# Side-chain swaps in a nanobody against a cupin protein

The nanobody covers a strand-rich surface and a loop near the C-terminus of its target, a mannose-6-phosphate isomerase-like protein (cupin superfamily) from Actinomycetes. All structures and binding effects here come from computed models of the complex, not from measurement.

Target sequence: MPEESPTVAADSLPEQPTVLVLADVHELVDDSRIPSGARWTLAEPGRQLDANLIHLPAGQRVETHTEPDLDVVLVVVAGGGSVGTPNGEQTLADGNIVWLPHGSTRNITAGDSGLSYLTVHRRRPGLQISKRPGH

Starting nanobody: QLQLVESGGGLVQAGGSMRLSCAASGFTFIPAMGWHRQAPGKQRELVAKIDSRGTDYDDSVKGRFTISRDNTKNTVYLQMNSLKVEDTAVYYCAADAVSADVNFVYWGQGTQVTVSS

Backbone model:
């Protein structure tokens, strides 16, 4: 029977999005080909979230910045370090789940073993042919 | 300091060609880059995009414009052929970049392209 069979209810179920296993964080943490920055980035078309696996080598620092619009969940997957805010500094350790609310000012410093973490946040409008930028 | 700097704009006759360049500096990783334009009285629109999956174009420029990227110079280009008066606009380079905790869209200052009849 062709895939486009007539409208029998079971045969006419809505198209299902594809569920994928995209990566293994343990393999990404071990992959030294990218010594700093994003080792993996969620790139699925039509996604509503962005996610990145970031590695910072020992002592590397993310300079202080403010994110006005996006809440971020940050999960430490290897190593350690610290997150700094105007009110103080908090230690990051493997397995920590960190809340970075929109409007917060923060920096990140990798410790002596480096720091690897997954970030997840809402996808903001990016480069899309069918949309105008919201400048 | 993160920057996108456009160059190559100017005045060109209809039917002519022009190449825009956009140099990115200070970025760690840029998954996608593109070109937008804004004509007088119009909304800004994306005309070309390049990422790891390839290129994409607005229908109004397909076959006439080509986007390309030189990762060794961290530069994106827009080759514009068979230009029409309606292509007159300010052209903005844009980058969909990954920071250490969020994705951002960064914008250049824009470069004017004027197509005369």

Numbering runs sequentially along each chain, without an antibody scheme. CDR3 lies across the strands, CDR1 meets target Gly37 and Ala38, and CDR2 and the framework reach the loop around target Leu127. Each candidate is made from and compared with the incumbent, the best design so far.

## Ala100Tyr + Asn103Leu

Ala100Tyr + Asn103Leu, both in CDR3, is predicted to diminish binding. In the incumbent, Ala100 touches target Val62, while Asn103 hydrogen-bonds to target Asp50 and Asn52. Leucine cannot make those side-chain bonds, but the candidate has no reliable placement and neither swap can be singled out.

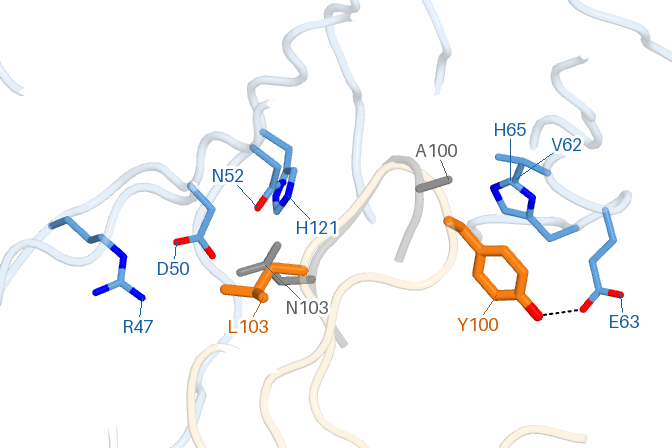
Ala100Tyr + Asn103Leu, with old side chains gray, new ones orange and target residues, including Asp50, Asn52 and Val62, blue. Throughout, dashed lines are the polar contacts of just the one model drawn; the text goes by what most predictions agree on, which may be fewer bonds.

## Val98Tyr

Val98Tyr in CDR3 leaves predicted affinity about the same. Tyrosine keeps valine's contact with target Asn52 and adds a hydrogen bond to it, without evident benefit. The incumbent stays.

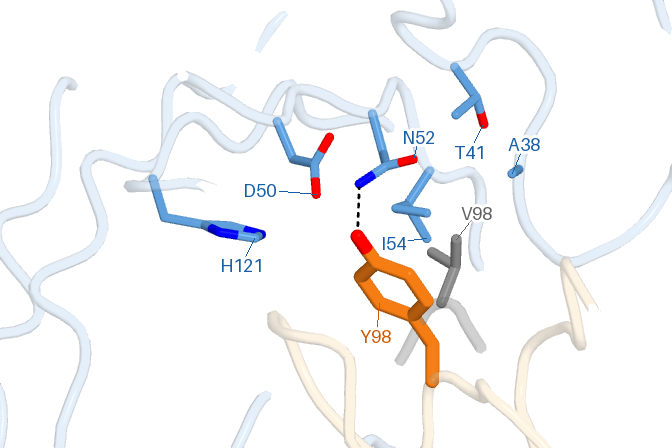
Val98Tyr beside target Asn52 and Ile54.

## Arg53Gly + Asn103Gly

With Arg53Gly + Asn103Gly, predicted affinity decreases sharply. The swaps remove a CDR2 side chain resting against target Pro45 and the amide that bonds to target Asp50 and Asn52. Lost contacts and looser loops could both contribute, though the modelled arrangement is too uncertain to tell.

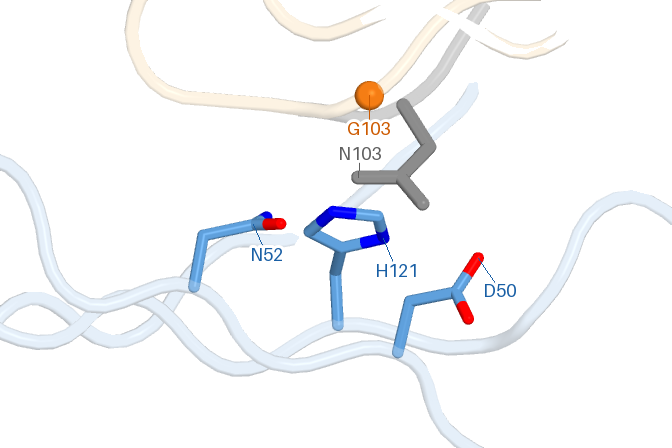
Asn103Gly with target Asp50, Asn52 and His121.

## Asp96Phe + Val102Trp

The CDR3 pair Asp96Phe + Val102Trp is predicted to diminish binding. Asp96 touches target Leu127, and Val102 sits among target Glu67, Leu70 and His121. Tryptophan may be too bulky there, but its effect is not isolated and the new contacts cannot be assigned.

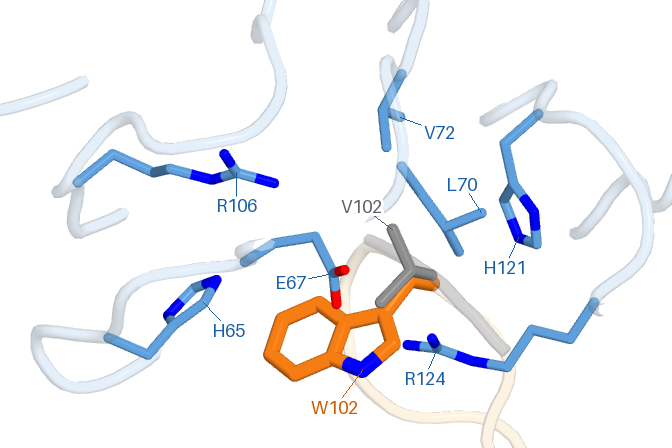
Val102Trp among target Glu67, Leu70 and His121.

## Lys49Ser

Predicted affinity holds roughly steady with Lys49Ser in CDR2. Lysine lies against target Leu127 and hydrogen-bonds to its backbone, whereas serine touches target Ile129 and bonds to Arg132. Binder Asp96 also loses contact with target Leu127. Gains and losses appear to cancel, and lysine is retained.

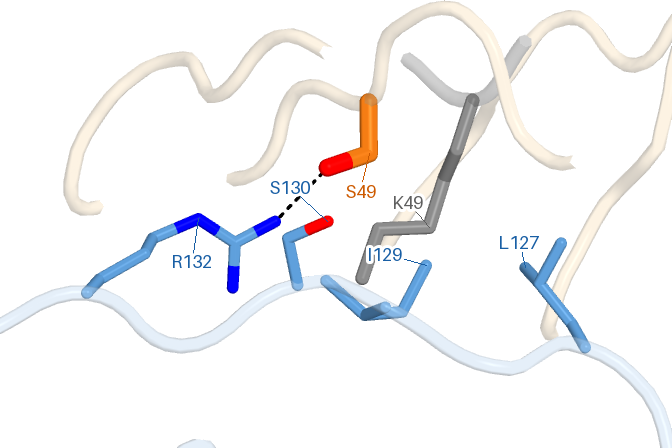
Lys49Ser near target Leu127, Ile129 and Arg132.

## Asn103Thr + Phe104Ile

Asn103Thr + Phe104Ile decreases predicted affinity. Phe104 only grazes target Arg124, while Asn103 is closely engaged. Threonine is polar but may be too short to bridge target Asp50 and Asn52. With paired swaps and no dependable model, that remains an inference.

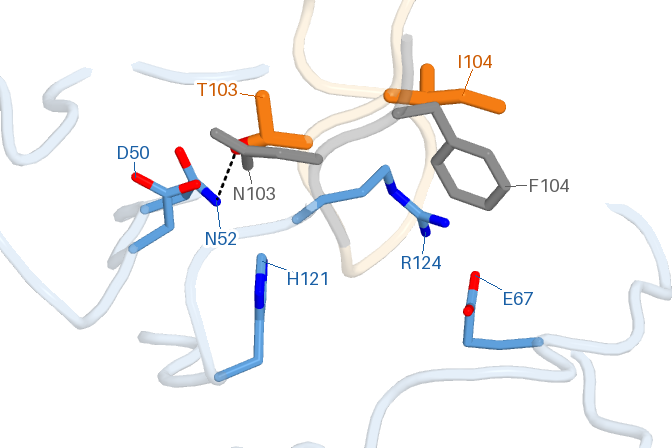
Asn103Thr + Phe104Ile with target Asp50, Asn52 and Arg124.

## Thr28Ile + Ser99Tyr

Thr28Ile + Ser99Tyr is predicted to boost binding. In CDR1, isoleucine keeps threonine's contact with target Gly37 and reaches target Ile54, a suitably nonpolar partner. In CDR3, Ser99 scarcely meets the target, whereas the longer tyrosine hydrogen-bonds to the backbone of target Glu63. Binder Asn103 gains a bond to target His121, and binder Val98 loses its packing against target Asn52. Either swap could be responsible, and both enter the incumbent.

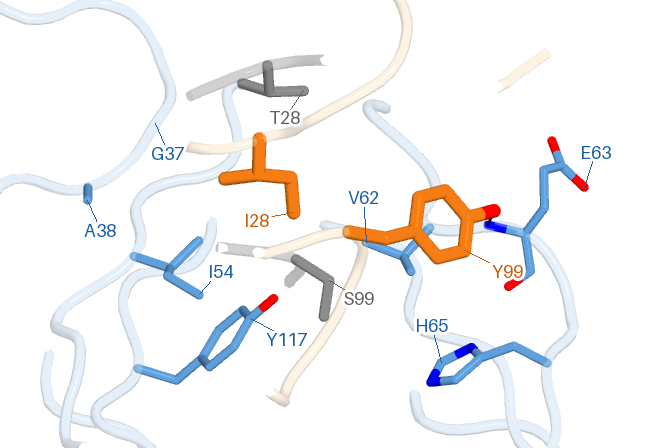
Thr28Ile + Ser99Tyr with target Gly37, Ile54 and Glu63.

## Ala100Leu

Predicted affinity decreases with Ala100Leu. Alanine now rests against target His65, and leucine reaches target Val62 as well. However, binder Asp101 loses contact with target Leu100, and the backbone of binder Asn103 loses its bond to target Arg124. The extra bulk may disturb the seating of CDR3.

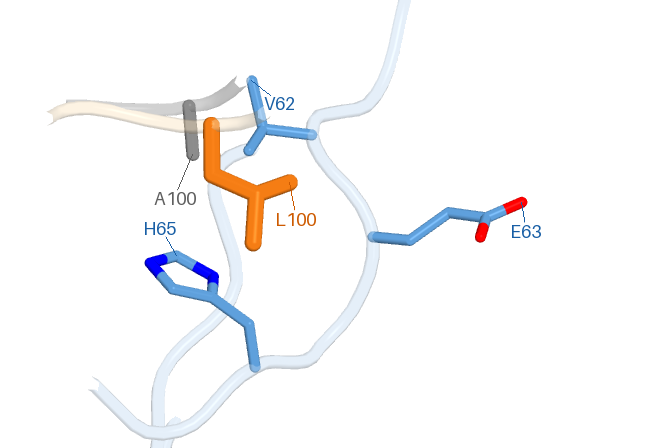
Ala100Leu beside target Val62, Glu63 and His65.

## Asn103Tyr

Asn103Tyr is predicted to diminish binding greatly. The incumbent's asparagine hydrogen-bonds to target Asn52 and His121 and fits against Asp50, while the candidate cannot be placed with confidence. This lone swap suggests that the polar site accepts a compact amide far better than a large ring.

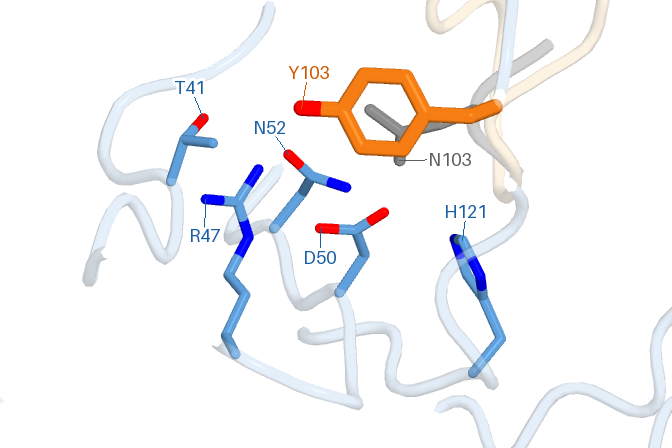
Asn103Tyr among target Asp50, Asn52 and His121.

## Pro31Phe

With Pro31Phe in CDR1, predicted affinity increases. Proline makes no lasting contact, whereas phenylalanine reaches target Thr41, plausibly covering its methyl group. Binder Asn103 also trades its side-chain bond to target His121 for one to Asp50. Phe31 is carried forward.

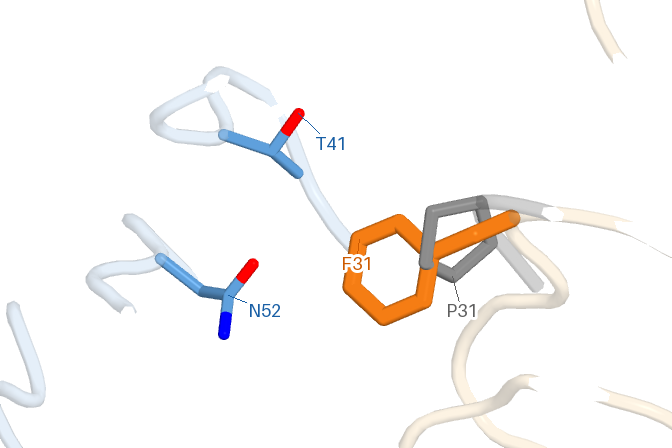
Pro31Phe near target Thr41 and Asn52.

## Ala100Leu

On the updated incumbent, Ala100Leu is again predicted to diminish binding. Leucine keeps the contact with target His65, adds Val62, Asn107 and Ile108, and bonds through its backbone to target Tyr117. Binder Tyr99 and Asp101 gain contacts too, so the contacts do not explain the decline.

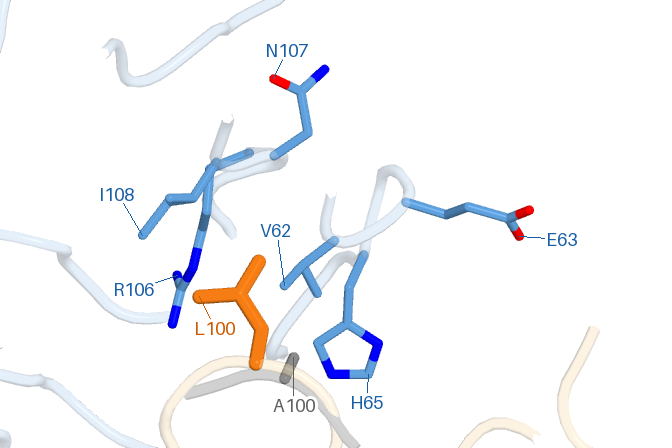
Ala100Leu with target Val62, His65, Asn107 and Ile108.

## Val98Asn + Asn103Ser

Val98Asn + Asn103Ser brings a large decrease in predicted affinity. Position 98 is marginal to the interface before and after. Ser103 retains the backbone bond to target Arg124 but loses asparagine's bonds to target Asp50, Asn52 and His121. Serine's shorter reach is a plausible cause, although the swaps are not separated.

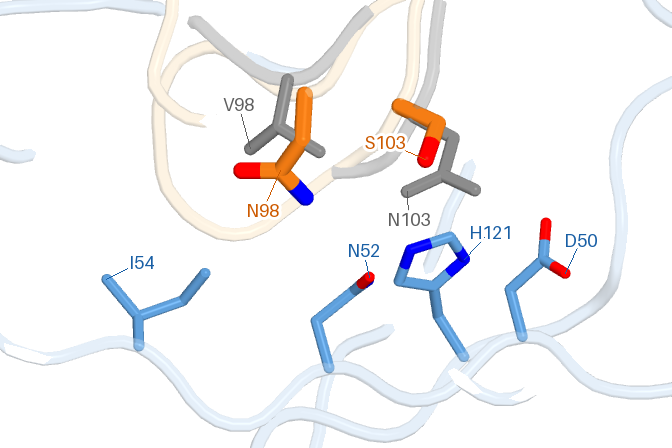
Val98Asn + Asn103Ser with target Asp50, Asn52, Ile54 and His121.

## Phe29Glu + Asp56Ser

Phe29Glu + Asp56Ser is predicted to diminish binding severely. In CDR1, Phe29 covers target Ala38 and Thr41, while glutamate instead touches target Ser36 and makes a backbone-to-backbone bond with Ala38. In CDR2, serine nearly loses aspartate's contact with target Ile129.

The nanobody shifts, gaining contacts through its Phe27 and Arg53, but its Phe31, Ala100 and Val102 part from target Thr41, His65 and Leu70, respectively. Replacing a nonpolar ring with a charge may contribute to that movement.

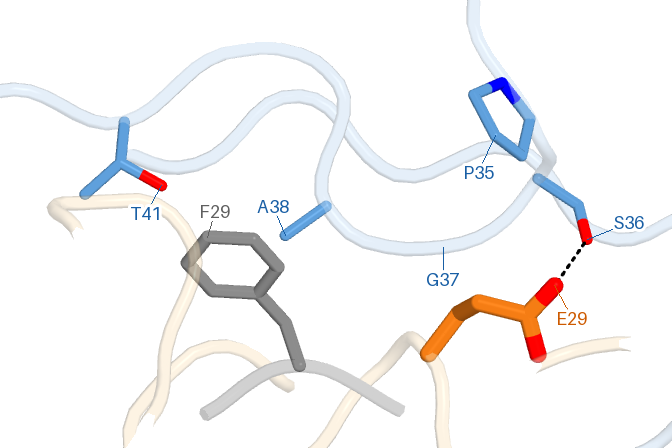
Phe29Glu beside target Ser36, Ala38 and Thr41.

## Asp56Trp + Phe104Gln

Asp56Trp + Phe104Gln makes little difference to predicted affinity and is not kept. Tryptophan loses aspartate's contact with target Ile129, and glutamine only brushes target Glu67 and Arg124, the latter being phenylalanine's partner. Binder Leu46 and Lys49 also loosen their hold on target Leu127. The contacts leave it unclear why these losses are tolerated.

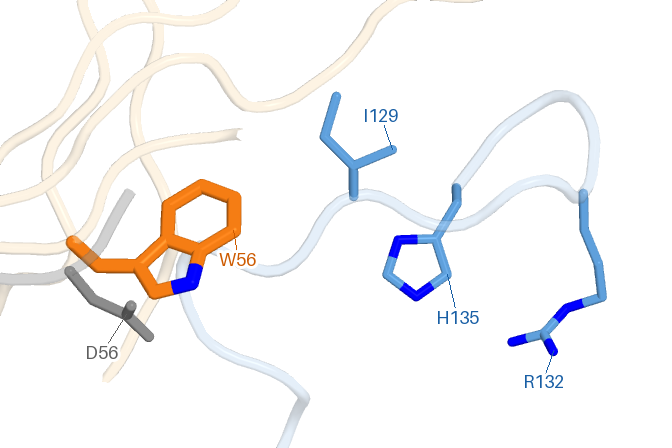
Asp56Trp near target Ile129, Arg132 and His135.

## Lys49Glu

Lys49Glu decreases predicted affinity. Glutamate gives up lysine's packing and hydrogen bond at target Leu127, and framework Leu46 separates from target Leu127 and Gln128. Unlike serine earlier, glutamate finds no firm replacement contacts, which may account for the difference.

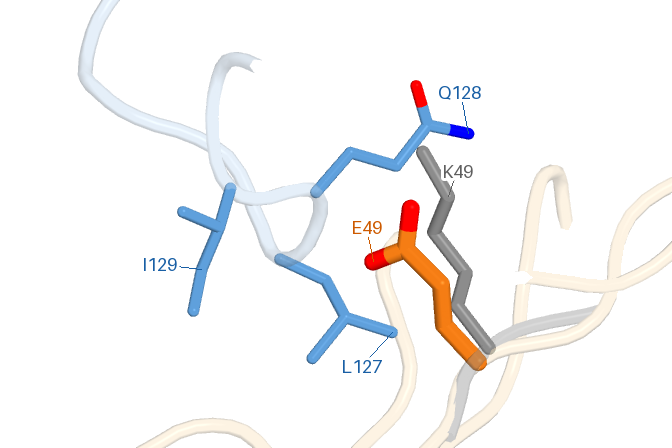
Lys49Glu along target Leu127, Gln128 and Ile129.

## Asp101Leu

Asp101Leu in CDR3 is predicted to boost binding. Aspartate hydrogen-bonds to target His65, touches target Leu100 and forms a salt bridge with target Arg106. Leucine instead nestles among target Val62, His65, Arg106, Ile108 and Tyr117. Much of this lining is nonpolar, so burying a hydrophobic group probably pays better than burying a charge, even a paired one. Leu101 joins the incumbent.

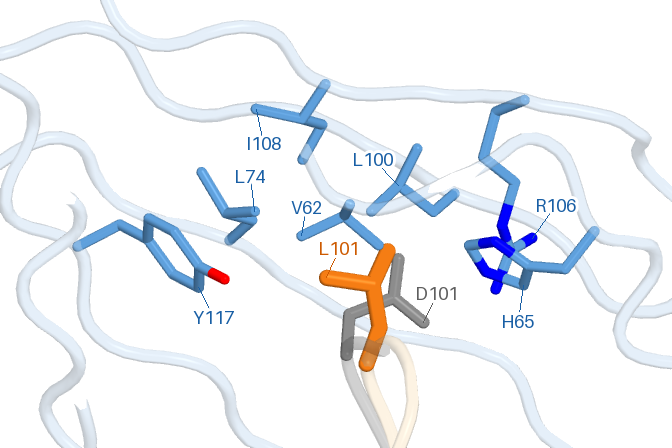
Asp101Leu among target Val62, His65, Arg106, Ile108 and Tyr117.

## Ala100Ile

With Ala100Ile, predicted affinity decreases. Isoleucine adds target Glu63 to alanine's contact with His65, and binder Arg53 meets target Pro45. However, binder Leu101 loses target Val62 and Arg106, and binder Ile28 loses target Ile54. Like leucine, isoleucine seems too large for this position.

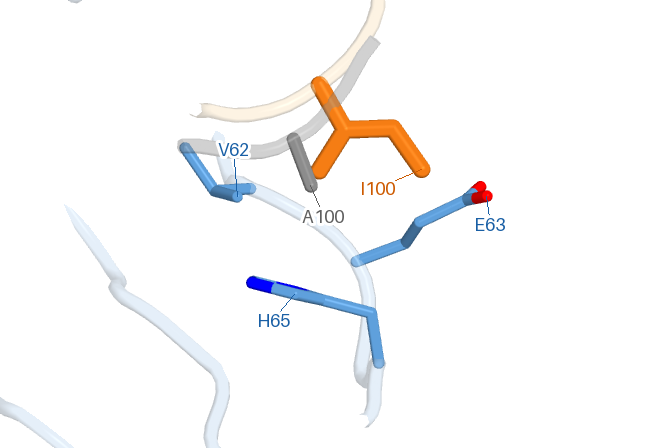
Ala100Ile beside target Val62, Glu63 and His65.

## The resulting design

The best design carries Thr28Ile + Pro31Phe + Ser99Tyr + Asp101Leu. It is predicted to bind far better than the start, with moderate confidence in the modelled interface.

Final nanobody: QLQLVESGGGLVQAGGSMRLSCAASGFIFIFAMGWHRQAPGKQRELVAKIDSRGTDYDDSVKGRFTISRDNTKNTVYLQMNSLKVEDTAVYYCAADAVYALVNFVYWGQGTQVTVSS

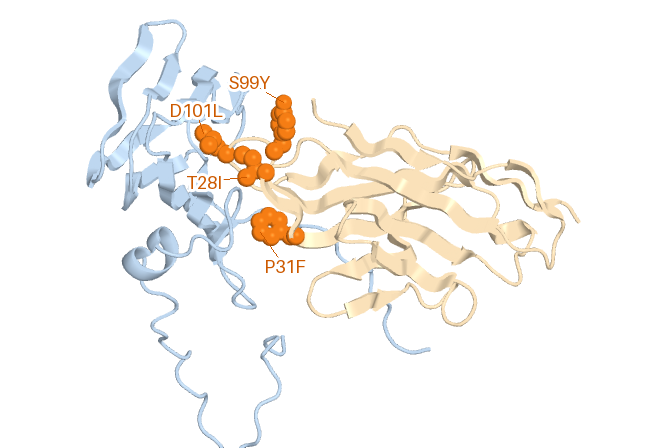
The whole final complex, with the target pale blue, the binder pale orange and side chains that differ from the start as orange spheres.

## What this target wants from a binder

The predictions favor a CDR3 that combines nonpolar filling with a specific polar anchor. Leucine at 101 suits the site around target Val62 and Ile108, and Val102 lies against target Leu70 and His121. Asparagine at 103 bonds to target Asp50 and Asn52, and every candidate that replaces it fares worse, although only tyrosine is tested alone. Position 100 does best as alanine, even when a larger residue makes more contacts.

In CDR1, the models favor hydrophobic side chains, with Phe29 and Phe31 over target Ala38 and Thr41. Ile28, against target Ile54, is supported only together with CDR3's Tyr99. Along the target's C-terminal loop, binder Leu46 and Lys49 hold target Leu127, while binder Asp56 and Asp58 pair with target Lys131 and Arg132. This edge appears more tolerant, as do binder positions 98 and 104.

The predictions argue against bulk at 100, replacement of Asn103 and glutamate at 49. From paired swaps only, they also caution against glutamate at 29 and tryptophan at 102.